# Side-chain substitutions at the interface of a minibinder and a bacterial redoxin

A phenylalanine projecting from a β-strand marked the modelled binding site on the target, a bacterial redoxin domain-containing protein. Around it lay tyrosines and aliphatic side chains, bordered by charged helices and loops. Variants of an 87-residue minibinder were compared against this surface. All structures and outcomes were computed, and none was tested experimentally.

Target sequence: MTPQVQIWIHLDSEENTASLAVKLQELIQSVRKDGKKAYGFMIWTQGDGIKDKLTKLAEEKKIEDIAICYLPDKQKESYLKLYKVELSEKLRNIVFVYRNKRLETKFINLDAKDFKKVEDAFKAIIQ

Starting binder sequence: GEYDYITLNKKEKKELRKFLKDAKKMIKKQKKEFKKKKLKSFVEHLDYMEEGLKEVEKALAEGKSKINIIGAAATAIHAIIYPRPNK

Computed backbone of the complex, before any changes:
């Protein structure tokens, strides 16, 4: 029983994105303190040009326990297709919550203030 | 759910195999680096990703037309990872 959260970042604000990163890390850390396995990924849809911003985010927020990821320019379309992520000018973020390699729930354009919804879905899985 | 699987034609399967091969090489390289820096949590994330890649490879080898999207999720990492300050 291994839950996973993926937060795909497209056109979200830096403030909301940073808050989502911190909250996701705190969730993963809390579950791991109970001795349970859990994984968190944040995946930016921007290509190679976002690396410096991701480095700065990880350093400033001391991101240690979730994976900070981007889509390589050459492979971007393949990643989007595999994850069934459809980009639009209105897409800020997508949150996927997985259980045993099956999608359990999805949130579109989640504000970080509503992250409890992700926490509740995730904790329901780890029973 | 419907998000668990995708259906691929012959061309898309070939592209996925190449993609998985490249992703495996990168995961091995990143694991070496993170192990040297003693970044255990990041290595554990990469191990989880590698498990997913192997499941996708197995499904492709078995000729399946539907691919578990979770296994493919493990190939999204080109992460800049902040080292722990007191490691």
């Amino acid at each position: 029983m291994t839950p996973q959260v993926q937060i795909w970042i497209h056109l979200d604000s830096e403030e909301n994105t940073a808050s989502l990163a911190v909250k996701l890390q705190e969730l993963i850390q809390s579950v791991r303190k109970d001795g349970k396995k859990a994984y968190g990924f944040m995946i930016w849809t921007q290509g190679d040009g976002i690396k410096d911003k991701l480095t700065k985010l990880a350093e400033e927020k001391k991101i240690e326990d979730i994976a900070i990821c981007y889509l390589p320019d050459k492979q971007k379309e393949s990643y989007l297709k595999l994850y069934k992520v459809e980009l639009s000018e209105k897409l800020r973020n997508i949150v996927f919550v997985y259980r045993n390699k099956r999608l359990e729930t999805k949130f579109i354009n989640l504000d970080a203030k509503d992250f409890k919804k992700v926490e509740d879905a995730f904790k329901a899985i780890i029973q | 759910g419907e998000y668990d699987y995708i259906t691929l034609n012959k061309k898309e399967k070939k592209e996925l195999r190449k993609f998985l091969k490249d992703a495996k090489k990168m995961i091995k390289k990143q694991k070496k680096e993170f192990k040297k820096k003693k970044l255990k949590s990041f290595v554990e994330h990469l191990d989880y990703m590698e498990e997913g890649l192997k499941e996708v490879e197995k499904a492709l080898a078995e000729g399946k037309s539907k691919i578990n999207i979770i296994g493919a999720a493990a190939t999204a990492i080109h992460a800049i990872i902040y080292p722990r300050p007191n490691k």

Each trial modified the parent sequence, meaning the best design up to that point, and was judged against it. Substitutions always refer to the binder.

## Helices 2 and 3 and the adjoining segments

In trial 1, Y48P in helix 2 was predicted to be damaging. The tyrosine had rested against target T2, Q4, Y39 and F41 and hydrogen-bonded to Q4, whereas proline reached only Y39. Binder S41 also lost its hydrogen bonds to target R32 and D65. Proline lacks a backbone amide hydrogen, so it may have disturbed the helix as well as removing the ring. The parent sequence was kept.

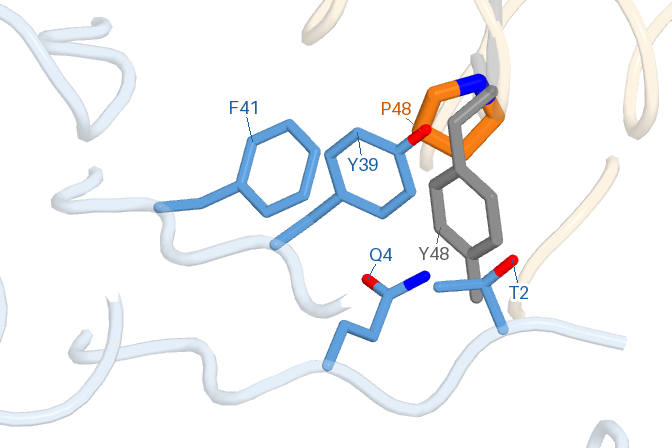
Y48P beside target T2, Q4, Y39 and F41, with the old side chain in gray, the new one in orange and target residues in blue. Dashes in these pictures mark polar contacts in a single prediction; the text follows the consensus of the predictions, so the two can differ.

Trial 2 introduced T75V in helix 3, and computed binding stayed about level. Threonine had only grazed target Y79 and Y83, and the similarly sized valine grazed Y83. The hydroxyl apparently contributed little in this pose, and the substitution was not retained.

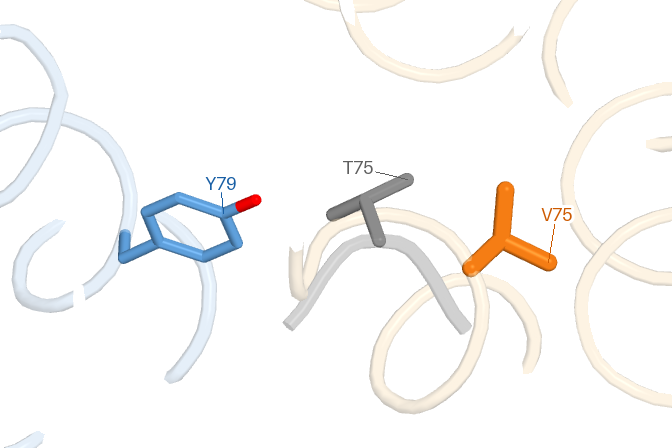
T75V shown with target Y79.

At the same position, T75Y was predicted to be tolerated in trial 3. The longer side chain hydrogen-bonded to target Q4 and lay against K101, while binder I80 paired its backbone with target I68. Binder E2 and Y3, however, lost their contacts with target K84. Gains and losses may have cancelled, and threonine stayed.

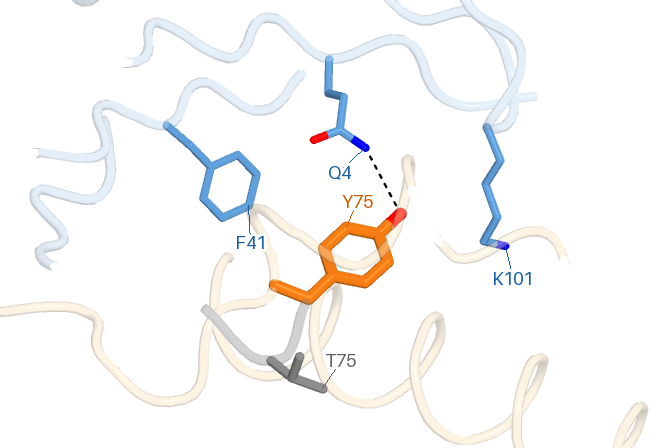
T75Y near target Q4, F41 and K101, with the old binder superposed on the new pose.

Trial 4 combined N68D in strand 2 with A76F in helix 3, leaving the modelled interaction essentially unchanged. Aspartate gave up the asparagine's hydrogen bond to the backbone of target K101. Phenylalanine kept the alanine's contact with target Y79 and added Y83. Extra aromatic contact could have offset the lost bond, but the effects were not separated, and neither substitution was kept.

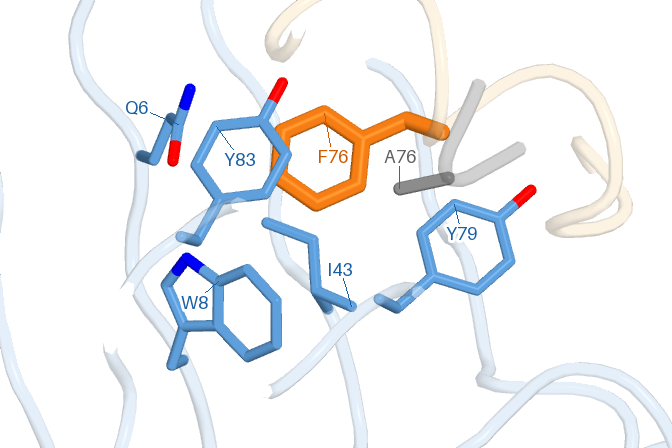
A76F among target Q6, W8, I43, Y79 and Y83.

I77M, also in helix 3, was computed to be neutral in trial 5. Isoleucine had touched target C69, whereas the more flexible methionine settled against Y79 and Y83. One hydrophobic contact seemed to have been traded for another of similar worth, and the parent sequence stood.

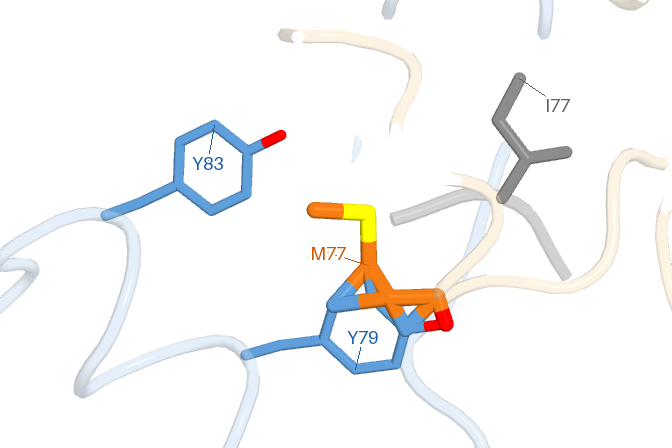
I77M with target Y79 and Y83, the old binder overlaid on the new pose.

## The terminal loops and the approach to helix 3

Trial 6 placed I80Y and R84Y in the C-terminal loop, a pair predicted to be tolerated. Like the isoleucine before it, binder Y80 only skimmed the target strand around I68. Binder Y84 brushed target E59 and E64, where arginine had found no lasting partner. Neither ring became closely engaged, which probably explained the lack of change, and neither was adopted.

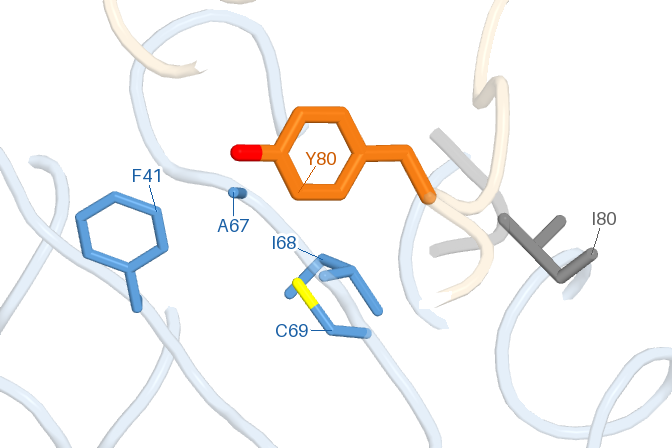
I80Y near target F41, A67, I68 and C69, with the old binder superposed on the new pose.

In trial 7, D4Q in the N-terminal loop and I70G in the loop before helix 3 were together expected to enhance affinity greatly. Aspartate had formed a salt bridge with target R102 and a hydrogen bond to the L103 backbone. Glutamine instead hydrogen-bonded to target Y98 and lay against Y98 and L103. Glycine largely gave up the isoleucine's contacts with target Y98 and K101.

The neighboring binder residues also changed partners: E2 left target K84 to pair its backbone with L103, and Y3 moved onto target K101 and R102. Removing the bulky isoleucine plausibly made room for the N-terminus along this strand, although neither substitution was tested alone. Both entered the parent sequence.

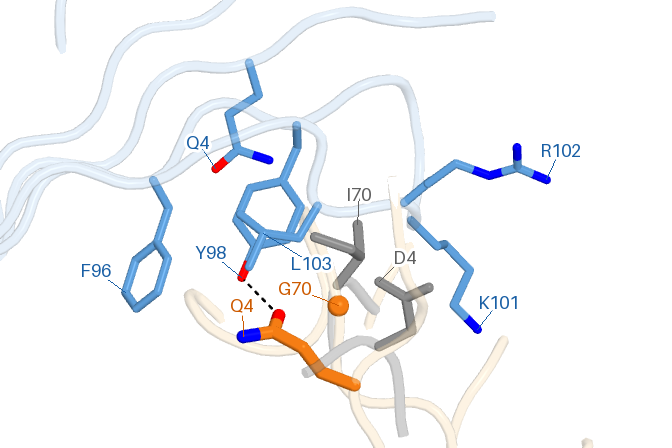
D4Q and I70G with target Q4, F96, Y98, K101, R102 and L103.

Trial 8 paired E15D in helix 1 with P83I in the C-terminal loop, and computed binding went down. The shorter aspartate lost the salt bridge to target K81 and most of the contact with L82. Proline had sat against target A58, E59 and I63, whereas isoleucine turned to L54 and I68. It may have displaced binder I81, which lost target T55 and I68. The pair was dropped.

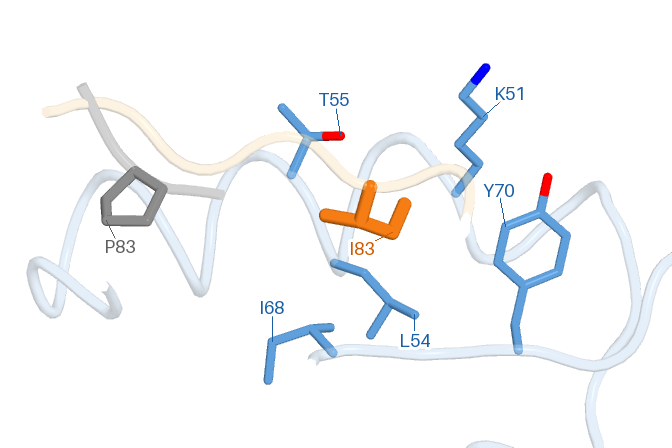
P83I among target K51, L54, T55, I68 and Y70, the old binder overlaid on the new pose.

## The helical faces and the target's central strands

H45K in helix 2, examined in trial 9, was predicted to be severely damaging and was not kept. Histidine had nestled among target Y39, F41 and A67 while hydrogen-bonding to the G40 backbone. The lysine variant could not be placed reliably on the target, so its contacts were unknown. A flexible, charged chain was presumably a poor replacement for a compact ring that supplied both close packing and a directed hydrogen bond.

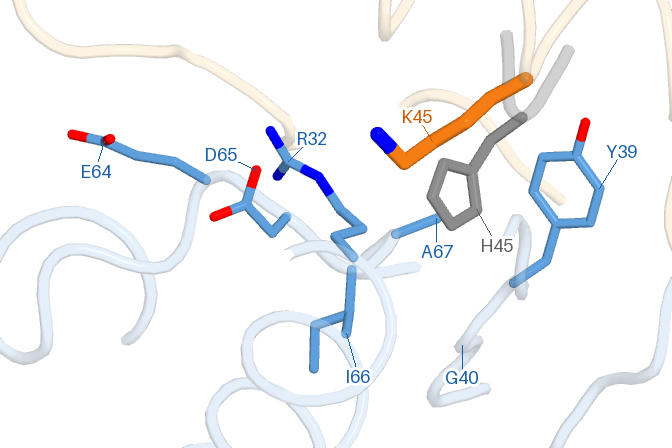
H45K with target R32, Y39, G40, E64, D65, I66 and A67.

With E15S in helix 1 and M49S in helix 2, the modelled interaction became much weaker in trial 10. Binder S15 held neither target K81 nor L82, although binder E12 took up a salt bridge to K81. Binder S49 scarcely reached target F41, which methionine had covered. Placing a small polar group by that ring was a likely cost, but the loss could not be assigned to one serine. Both were discarded.

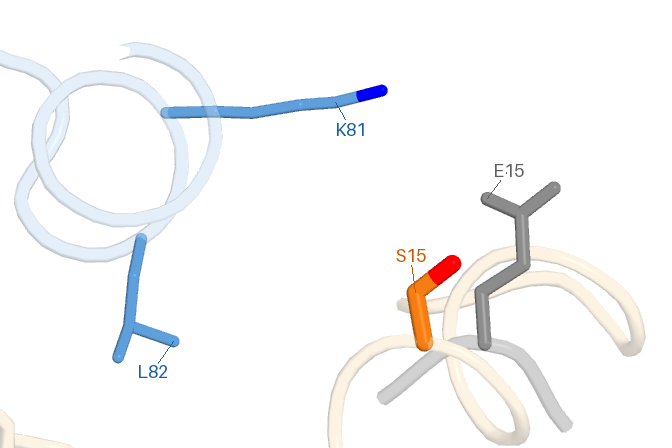
E15S beside target K81 and L82.

Trial 11 introduced F42R in helix 2 and A76R in helix 3, which were computed to be strongly unfavorable. Binder R42 exchanged the phenylalanine's contact with target E64 for a hydrogen bond to the I63 backbone. Binder R76 just reached target Y83, where alanine had made no persistent contact in this parent sequence. Neither arginine formed a salt bridge, so charge may have been partly buried without compensation. The variant was set aside.

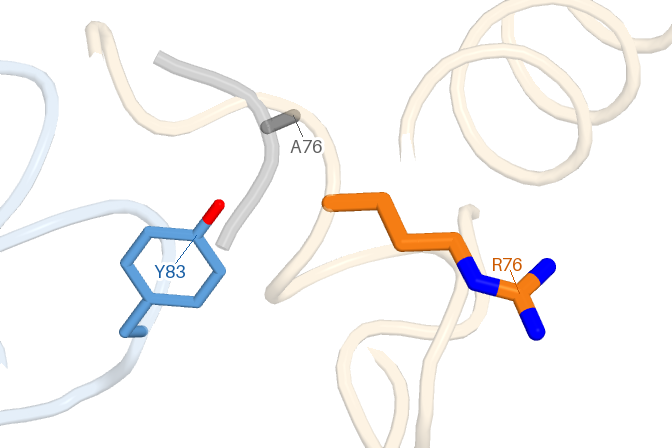
A76R shown with target Y83.

## The C-terminal loop and the flanking helical contacts

The adjacent loop substitutions I80Y and I81M were expected to reduce affinity in trial 12. Binder I81 had fitted among target K51, L54, T55, I68 and Y70 and paired its backbone with I68, but methionine kept only a glancing contact with I68. Binder residue 80 shifted from target A67 to Y70. I81M was the likelier cause, although the earlier tolerance of I80Y came from a different parent sequence. Both isoleucines stayed.

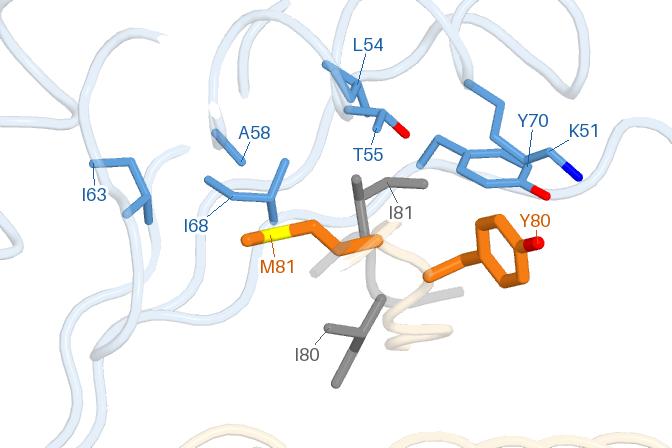
I81M and I80Y with target K51, L54, T55, A58, I63, I68 and Y70.

Trial 13 joined M49F in helix 2 to P83V in the loop, and computed binding fell sharply. Phenylalanine lost the methionine's contact with target F41, and valine lost the proline's contacts with target A58, E59 and I63. Neither found another stable partner, suggesting that shape mattered beyond hydrophobicity. Their separate costs were unresolved, and neither was carried forward.

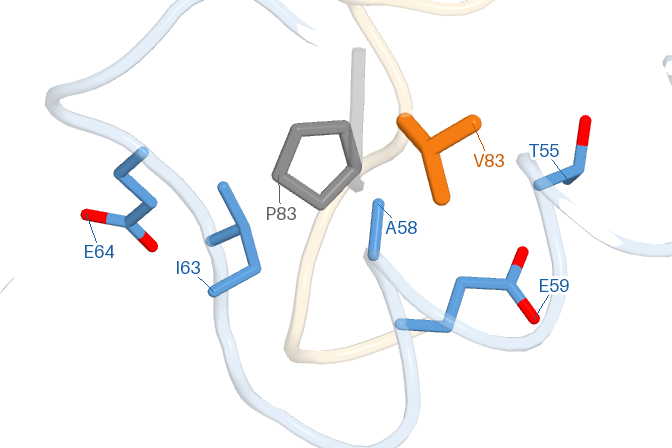
P83V near target T55, A58, E59, I63 and E64.

In trial 14, F19M in helix 1 was predicted to be tolerated. Phenylalanine had spanned target Q75, S78, Y79 and L82, of which methionine retained S78 and Y79. Binder E15 lost its salt bridge to target K81, while binder E44 gained one to target R32. This patch appeared to accept either nonpolar side chain, and the parent sequence was unchanged.

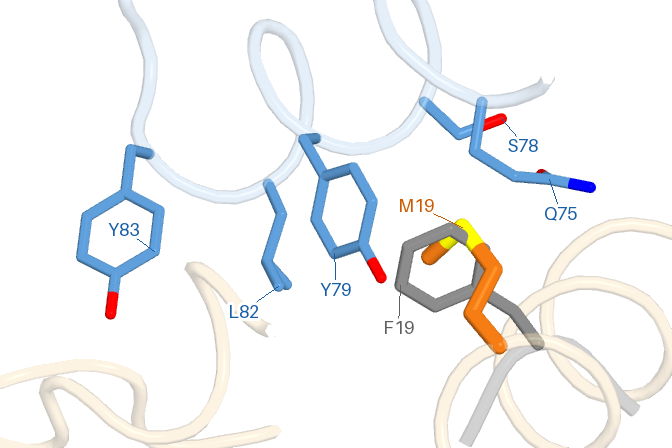
F19M against target Q75, S78, Y79, L82 and Y83.

Y82V in the C-terminal loop was computed to be favorable in trial 15. Tyrosine had merely brushed target A58. Valine tucked against target L54, I68 and Y70 and formed a backbone hydrogen bond with I68, much as binder I81 had done, and binder T75 gained a hydrogen bond to target Q6. β-branched residues favor extended backbones, so valine probably suited pairing with this strand while filling the adjacent hydrophobic patch. It joined the parent sequence.

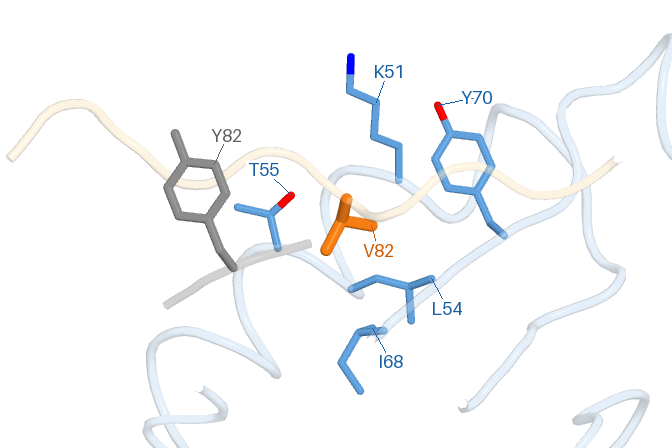
Y82V among target K51, L54, T55, I68 and Y70, with the old binder superposed on the new pose.

Trial 16 combined F42L in helix 2 with K87R at the C-terminus, and the modelled interaction grew stronger. Leucine made only light contact with target E64, I66 and A67, where phenylalanine had leaned on E64. Arginine formed a salt bridge with target E64, whereas lysine had lacked a steady partner. The charge pair offered a plausible explanation, perhaps helped by the smaller leucine, but neither effect was isolated. Both substitutions were carried forward.

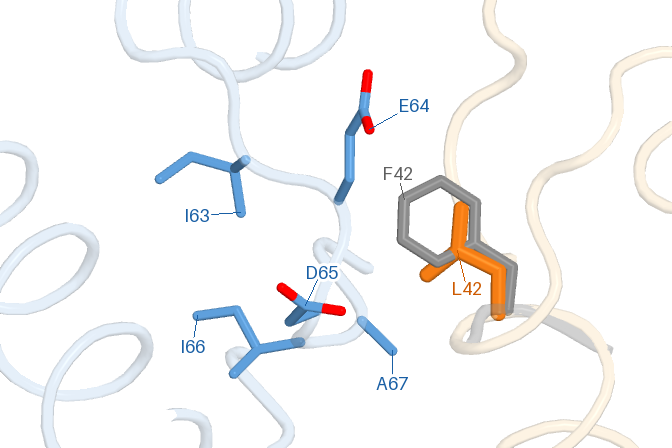
F42L beside target I63, E64, D65, I66 and A67.

In trial 17, I77L in helix 3 and R87Y at the C-terminus were predicted to be damaging. Both isoleucine and leucine lay at the margin of target Y83, although binder A74 lost its contact with that ring in the variant. Tyrosine could not maintain the salt bridge to target E64. This was consistent with a useful terminal charge, without excluding a cost from leucine, and the parent sequence was retained.

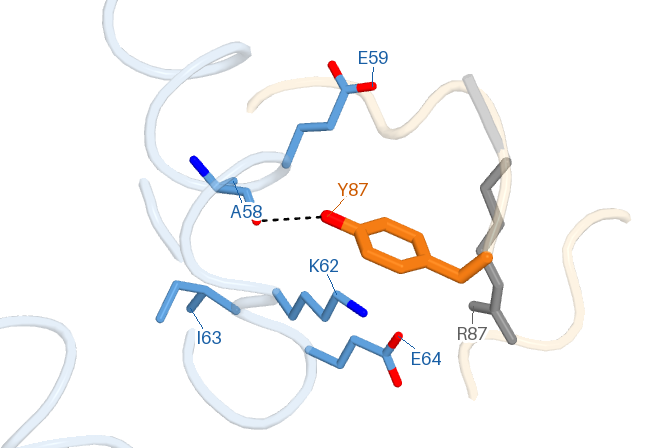
R87Y with target A58, E59, K62, I63 and E64.

## The interface as a whole

The best design was that of trial 16, carrying D4Q, F42L, I70G, Y82V and K87R. Its predicted binding was far stronger than that of the starting sequence, and its interface was modelled with confidence.

Final binder sequence: GEYQYITLNKKEKKELRKFLKDAKKMIKKQKKEFKKKKLKSLVEHLDYMEEGLKEVEKALAEGKSKINIGGAAATAIHAIIVPRPNR

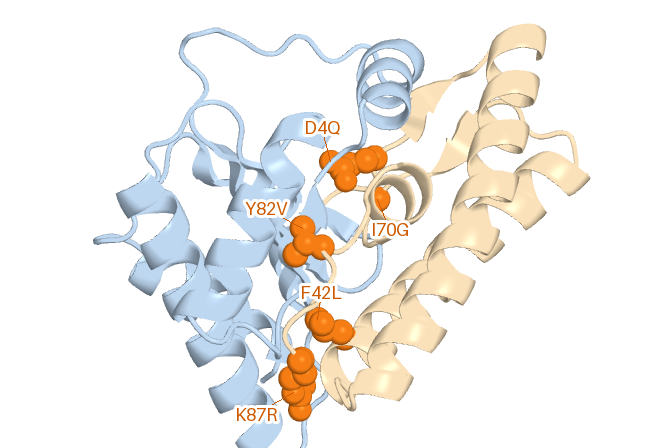
The final complex, with the target in pale blue, the binder in pale orange and side chains that differ from the start as orange spheres.

At the center of the site, the predictions favored binder H45, Y48 and M49 around target F41. The histidine and tyrosine rings combined packing with hydrogen bonds, and methionine supplied a flexible nonpolar contact. Near target Y98 and L103, they favored glutamine at binder position 4 together with glycine at 70. In the C-terminal loop, they preferred a β-branched hydrophobic residue, finally V82, paired with the backbone of target I68 and resting against L54 and Y70. Arginine at binder position 87, accompanied by leucine at 42, suited the acidic target E64.

The predictions argued against proline at binder position 48 and lysine at 45. Paired substitutions, with less certain attribution, also disfavored serine or phenylalanine at 49, shorter side chains at 15, arginines at 42 and 76, methionine at 81, and replacement of P83 or R87. Added aromatic bulk at 75, 76, 80 or 84 brought no computed advantage in the variants tried. Overall, the models favored a binder that preserved its helix 2 contacts and laid both terminal loops along the target's strands.